User: The target is a winged helix-turn-helix transcriptional regulator from Candidatus Thiopontia autotrophica: MTDKTEMLLNATEMERVSDVLKAMSHPTRLKILCYLGDQAKTVSDVLASVGTTQSNISQHIETLRKAGVIQSRRVHNKVYCSVDPVEVLPLLSQVKKVFCDNQNEDIDLGIVKMLVV

The starting design is a 64-residue minibinder: SIKKFRKFLKKLKKKKKHDPEARKKIDKILKKLKKMEENGPDEDLKIEATVDFFELLVYLIENQ

Backbone model:
């Protein structure tokens, strides 16, 4: 197991994980993430699927983007959103499996084990 | 499965016997999971429980 020094060196990573979790800790934002999955969708598609106001969707997308959970790009007159990356993929994979896929998967999350030990 | 998640949370609650805030957050999740076991799947309740779980994780990260 890693020693005390290695845990202290990972404090920035833990803060980033906390920021990502906070960004995902909202019912509407979880619905957005489940809808996106591993694909790119337009902001209009997200609005139609999730069923809140355009103003609320824009705010939720911005919250997710600022945290690095999603990225957006403009292609002609459309803005596409997709899940972005590196530290969030394992967490998003767990969220996707619980809410978007069959419930047969083990939900014993490795992240919680790391924090508790 | 809801059963496995409840079992995990009960074990975590025992490890957090000296942290009333963690135990409160765990109980909030357990209550929702028990409700889903009794009444069957509920998509809104699953989402709410996941929010509660992420809030628990944030708390644990920030209060080690």
């Amino acid at each position: 197991m890693t020693d005390k020094t290695e845990m202290l060196l990972n404090a920035t990573e833990m803060e980033r994980v906390s920021d990502v979790l906070k960004a995902m800790s909202h019912p509407t934002r979880l619905k957005i993430l489940c809808y996106l999955g591993d694909q790119a969708k337009t902001v209009s598609d997200v609005l139609a699927s999730v069923g809140t106001t355009q103003s609320n969707i824009s705010q939720h997308i911005e919250t997710l983007r600022k945290a690095g959970v999603i990225q957006s790009r403009r292609v002609h007159n459309k803005v596409y959103c997709s899940v972005d990356p590196v530290e969030v993929l394992p967490l998003l994979s767990q969220v996707k499996k619980v809410f978007c896929d069959n419930q047969n998967e083990d939900i014993d999350l490795g992240i919680v084990k790391m924090l508790v030990v | 499965s809801i059963k496995k998640f409840r079992k995990f949370l009960k074990k975590l609650k025992k490890k957090k016997k000296h942290d009333p805030e963690a135990r409160k957050k765990i109980d909030k999740i357990l209550k929702k999971l028990k409700k889903m076991e009794e009444n069957g799947p509920d998509e809104d309740l699953k989402i709410e429980a996941t929010v509660d779980f992420f809030e628990l994780l944030v708390y644990l990260i920030e209060n080690q």

Where does it sit?

Reply: Its third helix lies along a largely hydrophobic helical surface. Binder Ile47, Thr50 and Val51 cover the target's Ser25 to Lys31 stretch, while Phe54, Leu57 and Val58 gather around target Leu21. Binder Phe53 meets target Leu109, Ile61 meets Met14, Val17 and Ser18, and Glu62 hydrogen-bonds to Ser18 and forms a salt bridge with Lys22.

All structures and binding changes here are computed, and none is confirmed by measurement. Each variant edits the template, the best binder so far, initially the starting design.

User: What is the net effect on binding of F5H+F8G+V51G+F54M?

Reply: A predicted net loss. Binder Val51 fits against target Ser25, His26 and Pro27, whereas glycine only grazes Ser25 and Leu30, and Gly8 only brushes Leu109. Met54 keeps the phenylalanine's partners and adds others, and His5 gains hydrogen bonds to the target backbone at Asp106 and Ile107. Lost packing and two helix-weakening glycines may outweigh those additions.

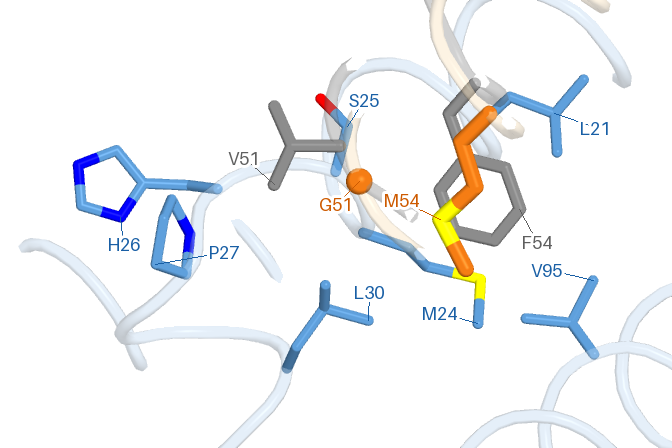
F54M and V51G near target Leu21, Met24 and Ser25, with old side chains gray, new ones orange and target residues blue. Only one of the repeated predictions is pictured each time, with dashes for its possible hydrogen bonds; the discussion ignores those that don't recur across predictions.

User: Would F5I+K15V+I47M+V51H be a gain or a loss?

Reply: A large predicted loss, with no reliable placement of the binder. Binder Ile47 and Val51 normally share target Pro27, and a flexible methionine and a bulkier, polar histidine may fit it poorly. The edits at 5 and 15 replace residues without steady contacts.

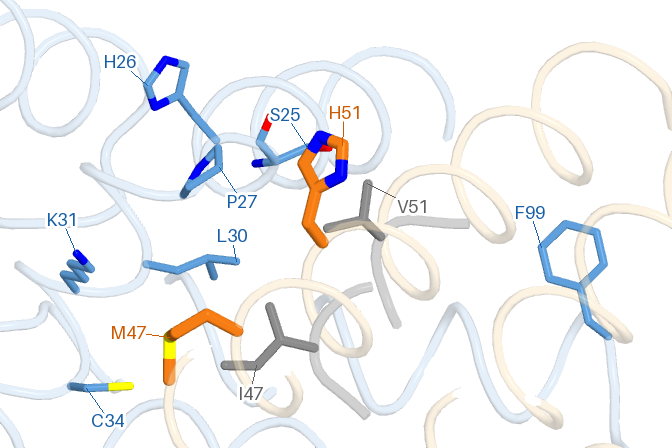
V51H and I47M beside target His26, Pro27, Leu30 and Lys31.

User: Is binding diminished with S1Y+K15L+K46Y+T50L?

Reply: Yes, sharply, in the prediction. Binder Tyr46 gains a contact with target Met114, but Leu50 only skims Leu30, which threonine sits firmly against. Tyr1 and Leu15 find no steady partner. A larger side chain may not suit position 50, though these modest contact changes hardly explain so large a drop.

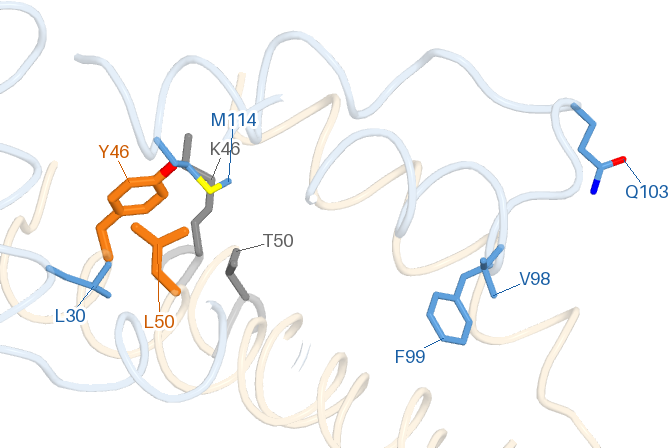
T50L and K46Y with target Leu30, Phe99 and Met114.

User: Would swapping the template for E43L+E55K+L57Y+L60D improve our hit?

Reply: No, a predicted setback. Binder Tyr57 reaches beyond the leucine's partner, target Leu21, to Val17, Val95, Val98 and Phe99. Lys55 leans more firmly on target Ser25, Leu43 stays free, and the binder shifts. The added contacts don't explain the loss, but Asp60 brings a charge near target Val98, which may be costly.

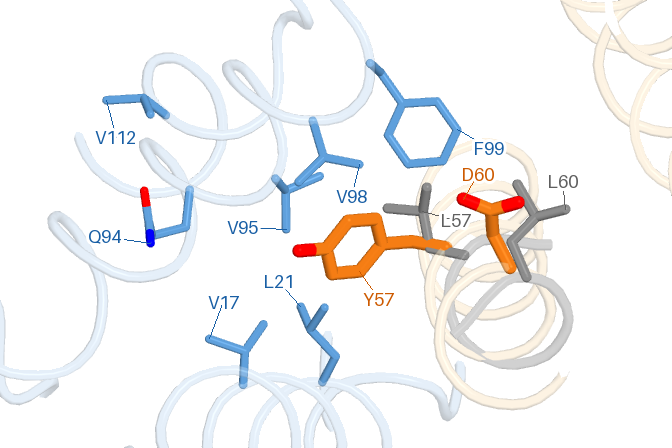
L57Y and L60D among target Val17, Leu21, Val95 and Val98.

User: What is the net effect of K15V+V51L+F54H+L60F?

Reply: A large computed loss, and the complex cannot be modelled with confidence. Binder Phe54 normally rests on target Leu21 and Met24, greasy partners for a polar histidine. Leucine at 51 may also crowd the target's Ser25 to Pro27 turn.

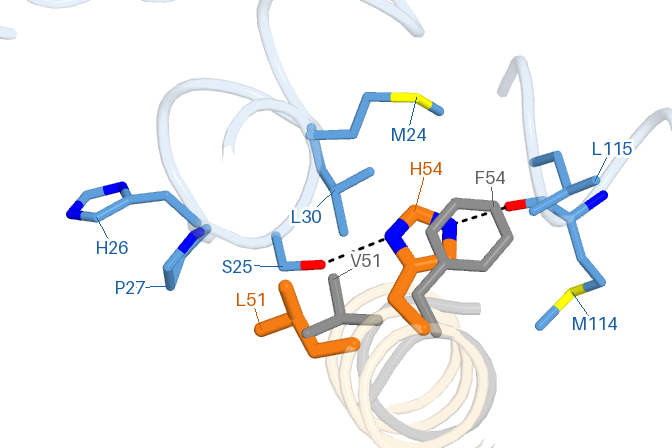
F54H and V51L near target Met24, Ser25 and Pro27.

User: Would K15Y+K46M+T50V+V51Y be a gain or a loss?

Reply: A heavy predicted loss, again without a trustworthy arrangement. Valine resembles binder Thr50 in shape, though it lacks the hydroxyl. Tyrosine is far larger than Val51, so crowding at target His26 and Pro27 is plausible, but not isolated.

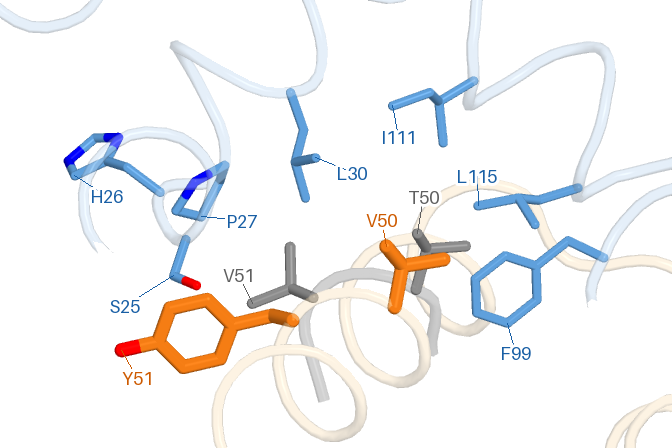
V51Y and T50V beside target His26, Pro27 and Leu30.

User: Is binding diminished with S1D+T50K+F54I+E62P?

Reply: Yes, it is predicted to fall steeply, and the binder's position is uncertain. Lys50 puts a charge where threonine meets target Leu30, and Ile54 removes the ring against Leu21 and Met24. Proline cannot reproduce binder Glu62's bonds to target Ser18 and Lys22, and it disrupts helices. Any of these could contribute.

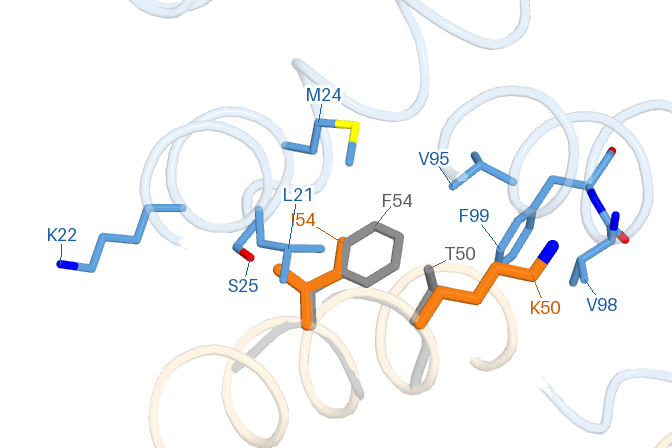
T50K and F54I laid onto the template's pose, near target Leu21, Met24 and Val95.

User: Would switching to F8H+L12M+T50Y+L57Y improve our hit?

Reply: No, a major predicted setback. The binder moves, with Tyr57 leaving target Leu21 for Val95 and Phe99, and Tyr50 holding Leu30 only lightly. His8 picks up target Ile107, while Met12 has no steady partner. The two big rings may prevent the helix from seating as before.

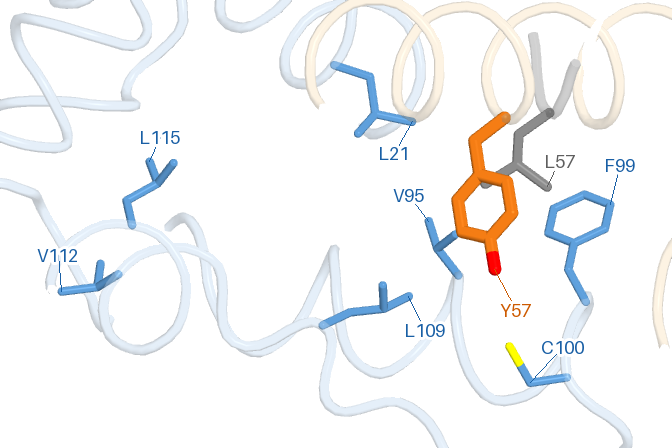
L57Y with target Leu21, Val95 and Phe99.

User: What is the net effect of F5L+F8L+F53D+E62D?

Reply: A large predicted loss, with no dependable model of the complex. Asp53 replaces a binder ring lying against target Leu109 with a charge, a poor chemical match. Asp62 keeps glutamate's charge but may be too short for target Ser18 and Lys22. The phenylalanines at 5 and 8 have no steady contacts to lose.

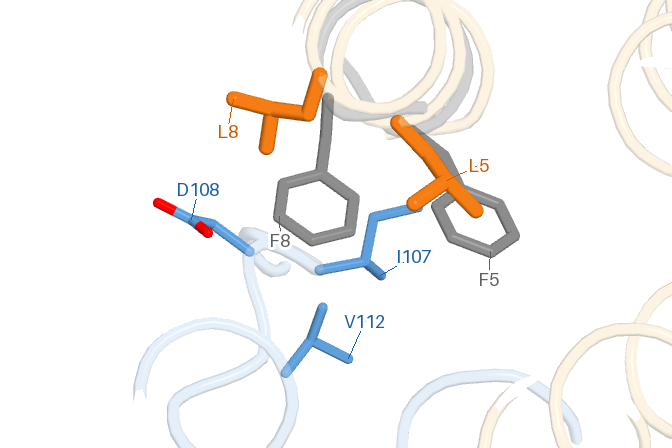
F8L and F5L overlaid on the template's pose, near target Ile107, Asp108 and Val112.

User: Would S1G+K4Q+K46V+E55D be a gain or a loss?

Reply: A predicted gain, so this becomes the template. Binder Val46 meets target Phe99, where lysine has no steady contact, and Asp55 turns a glancing touch on Ser25 into a hydrogen bond. Gly1 and Gln4 lie lightly along the target's Lys97 to Ile107 stretch.

The binder also shifts and engages its first helix: Ile2 forms a backbone hydrogen bond with target Val98, Phe5 rests on Val98, and Phe8 on Leu109. This broader interface probably helps, though no single edit can take the credit.

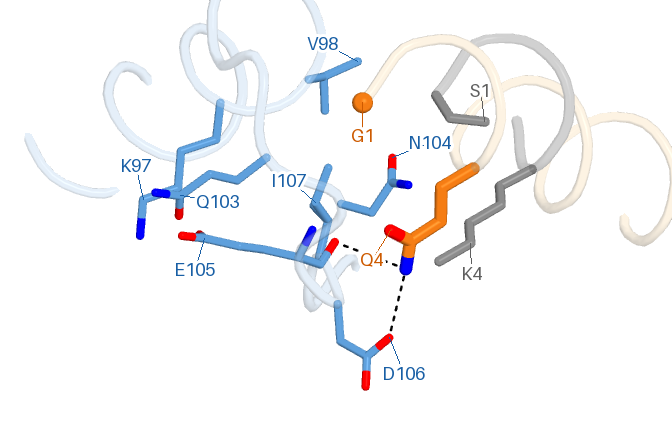
S1G and K4Q near target Lys97, Val98, Asn104 and Asp106.

User: Is binding diminished with F5L+V51N+V58W+I61M?

Reply: Yes, greatly, by prediction, and no convincing fit emerges. All the edits replace interface residues. Binder Phe5 now lies against target Val98, Phe99 and Leu109, which leucine may cover less well. Asn51 is polar beside target Pro27, Trp58 may crowd Leu21 and Lys22, and Met61 gives up isoleucine's branched shape.

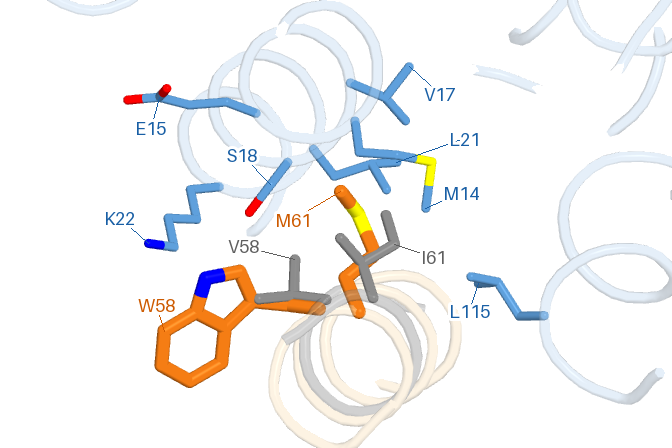
I61M and V58W superposed on the template's pose, by target Met14, Ser18, Leu21 and Lys22.

User: Would adopting L33F+A49L+T50L+L60R improve our hit?

Reply: No, a severe computed setback. Binder positions 33 and 49 both lose target Phe99 on growing larger, and Arg60 loses the leucine's contact with Leu115. Leu50 keeps target Leu30 but trades Val95 for Ile111. The binder shifts, breaking Ile2's backbone bond and Phe8's contacts. Extra bulk around target Phe99 may be prying the first helix away.

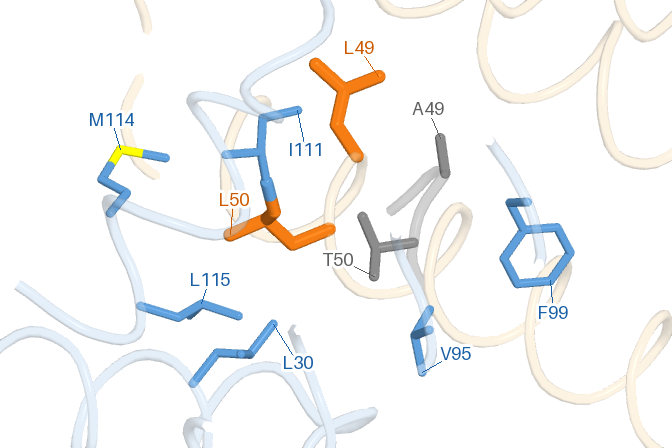
T50L and A49L with target Leu30, Val95, Phe99 and Ile111.

User: What is the net effect of L12F+L33F+I61V+E62H?

Reply: A large predicted loss, leaving the binding mode unresolved. Rings replace binder leucines that meet target Val116 and Phe99, perhaps overfilling those spots. Val61 offers less surface to target Met14, Val17 and Leu115, and His62 lacks the negative charge that pairs with Lys22.

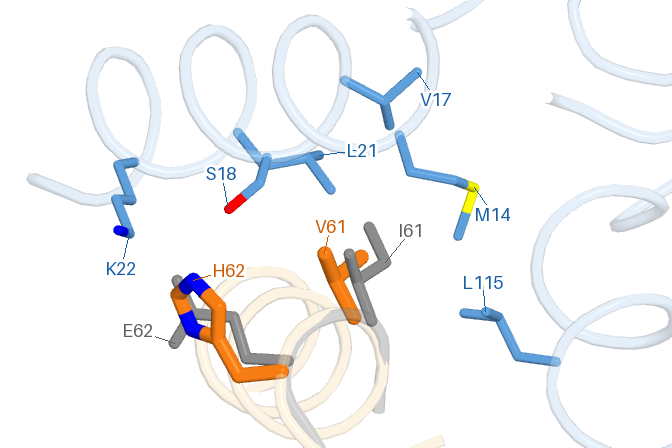
I61V and E62H placed on the template's pose, near target Met14, Val17, Ser18 and Lys22.

User: Would K3R+F8M+K10E+E43Y be a gain or a loss?

Reply: A predicted gain, and these edits join the template. Binder Tyr43 lies against target Lys31, where glutamate has no steady contact; a ring suits lysine's long hydrocarbon stem. Met8 keeps target Leu109 but gives up Val112, and Arg3 and Glu10 have no steady partners. Elsewhere, binder Gly1 gains a backbone hydrogen bond with target Lys97, and Phe54 reaches Leu91. These additions may explain the gain, but the edits are not separated.

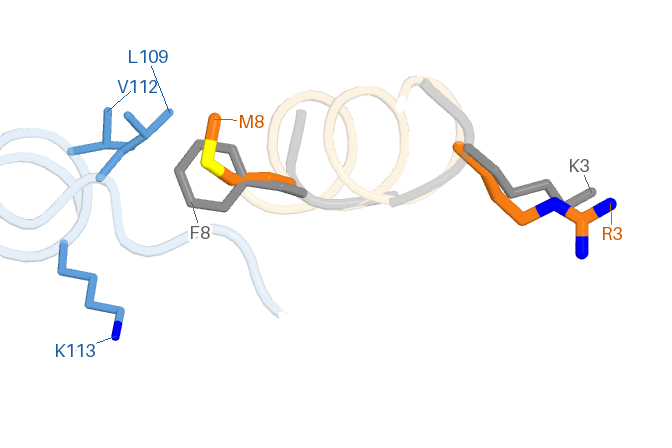
F8M and K3R with target Leu109, Val112 and Lys113.

User: Is binding diminished with M8R+P41I+F54Y+I61K?

Reply: Yes, a steep drop is predicted, with no credible docking. Binder Arg8 and Lys61 bring charges to largely hydrophobic spots, at target Leu109 and around Met14 and Val17. Tyr54 adds a hydroxyl among target Leu21, Met24, Leu91 and Val95. Burying such groups is probably costly. Ile41 replaces a loop proline that just brushes target Phe99.

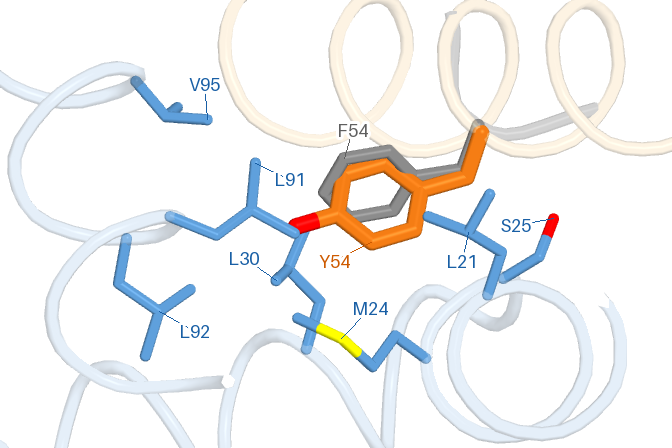
F54Y laid onto the template's pose, among target Leu21, Met24, Leu91 and Val95.

User: Would swapping the template for F5R+V46I+L57M+E62Q improve our hit?

Reply: No, a predicted setback. Binder Arg5 abandons target Val98 and Leu109 for a hydrogen bond to the Met114 backbone, and Ile46 leaves Phe99 for Leu115. Met57 keeps target Leu21 and adds Val95 and Phe99, but neutral Gln62 only grazes Ser18 and Lys22. The binder shifts and loses the backbone bonds from Gly1 and Ile2. The new contacts apparently fail to replace those anchors.

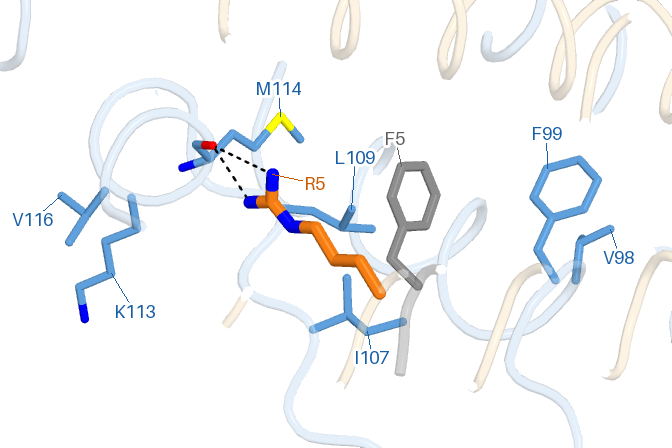
F5R with target Val98, Leu109 and Met114.

User: Which design comes out best overall?

Reply: The one carrying S1G+K4Q+K46V+E55D and K3R+F8M+K10E+E43Y. It is predicted to bind better than the start, with a confidently modelled interface.

Its sequence is: GIRQFRKMLEKLKKKKKHDPEARKKIDKILKKLKKMEENGPDYDLVIEATVDFFDLLVYLIENQ

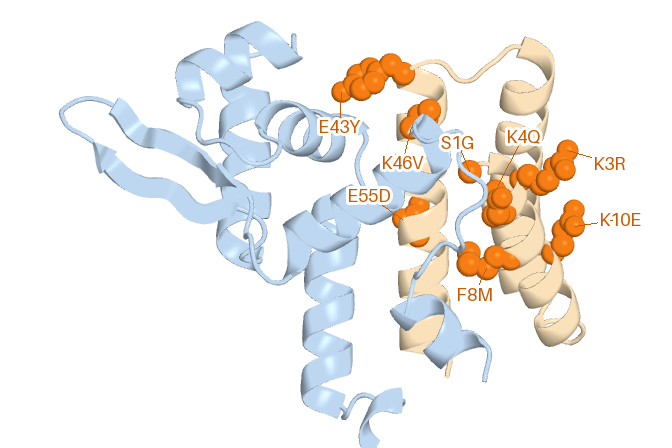
The final complex, with the target pale blue, the binder pale orange and side chains that differ from the start as orange spheres.

User: What does this target want from a binder?

Reply: The predictions favor keeping the third helix's original core: Phe54, Leu57 and Val58 around target Leu21, Ile47 and compact Thr50 and Val51 along Ser25 to Lys31, and hydrophobic Phe53, Leu60 and Ile61 toward Leu109, Leu115 and Met14. They favor Glu62 for target Ser18 and Lys22, Asp55 for Ser25, and Tyr43 and Asp44 beside Lys31.

They also favor a second grip, with binder Gly1 and Ile2 bonding to the target backbone at Lys97 and Val98, hydrophobic Phe5 and Met8 on Leu109, and modestly sized Leu33 and Val46 against Phe99.

They disfavor extra bulk at binder positions 50, 51 and 57, glycine at 51, charges on the hydrophobic face, and replacing Phe54 or Glu62. Because the edits come in groups, each of these preferences is an inference, and added contacts alone do not guarantee better predicted binding.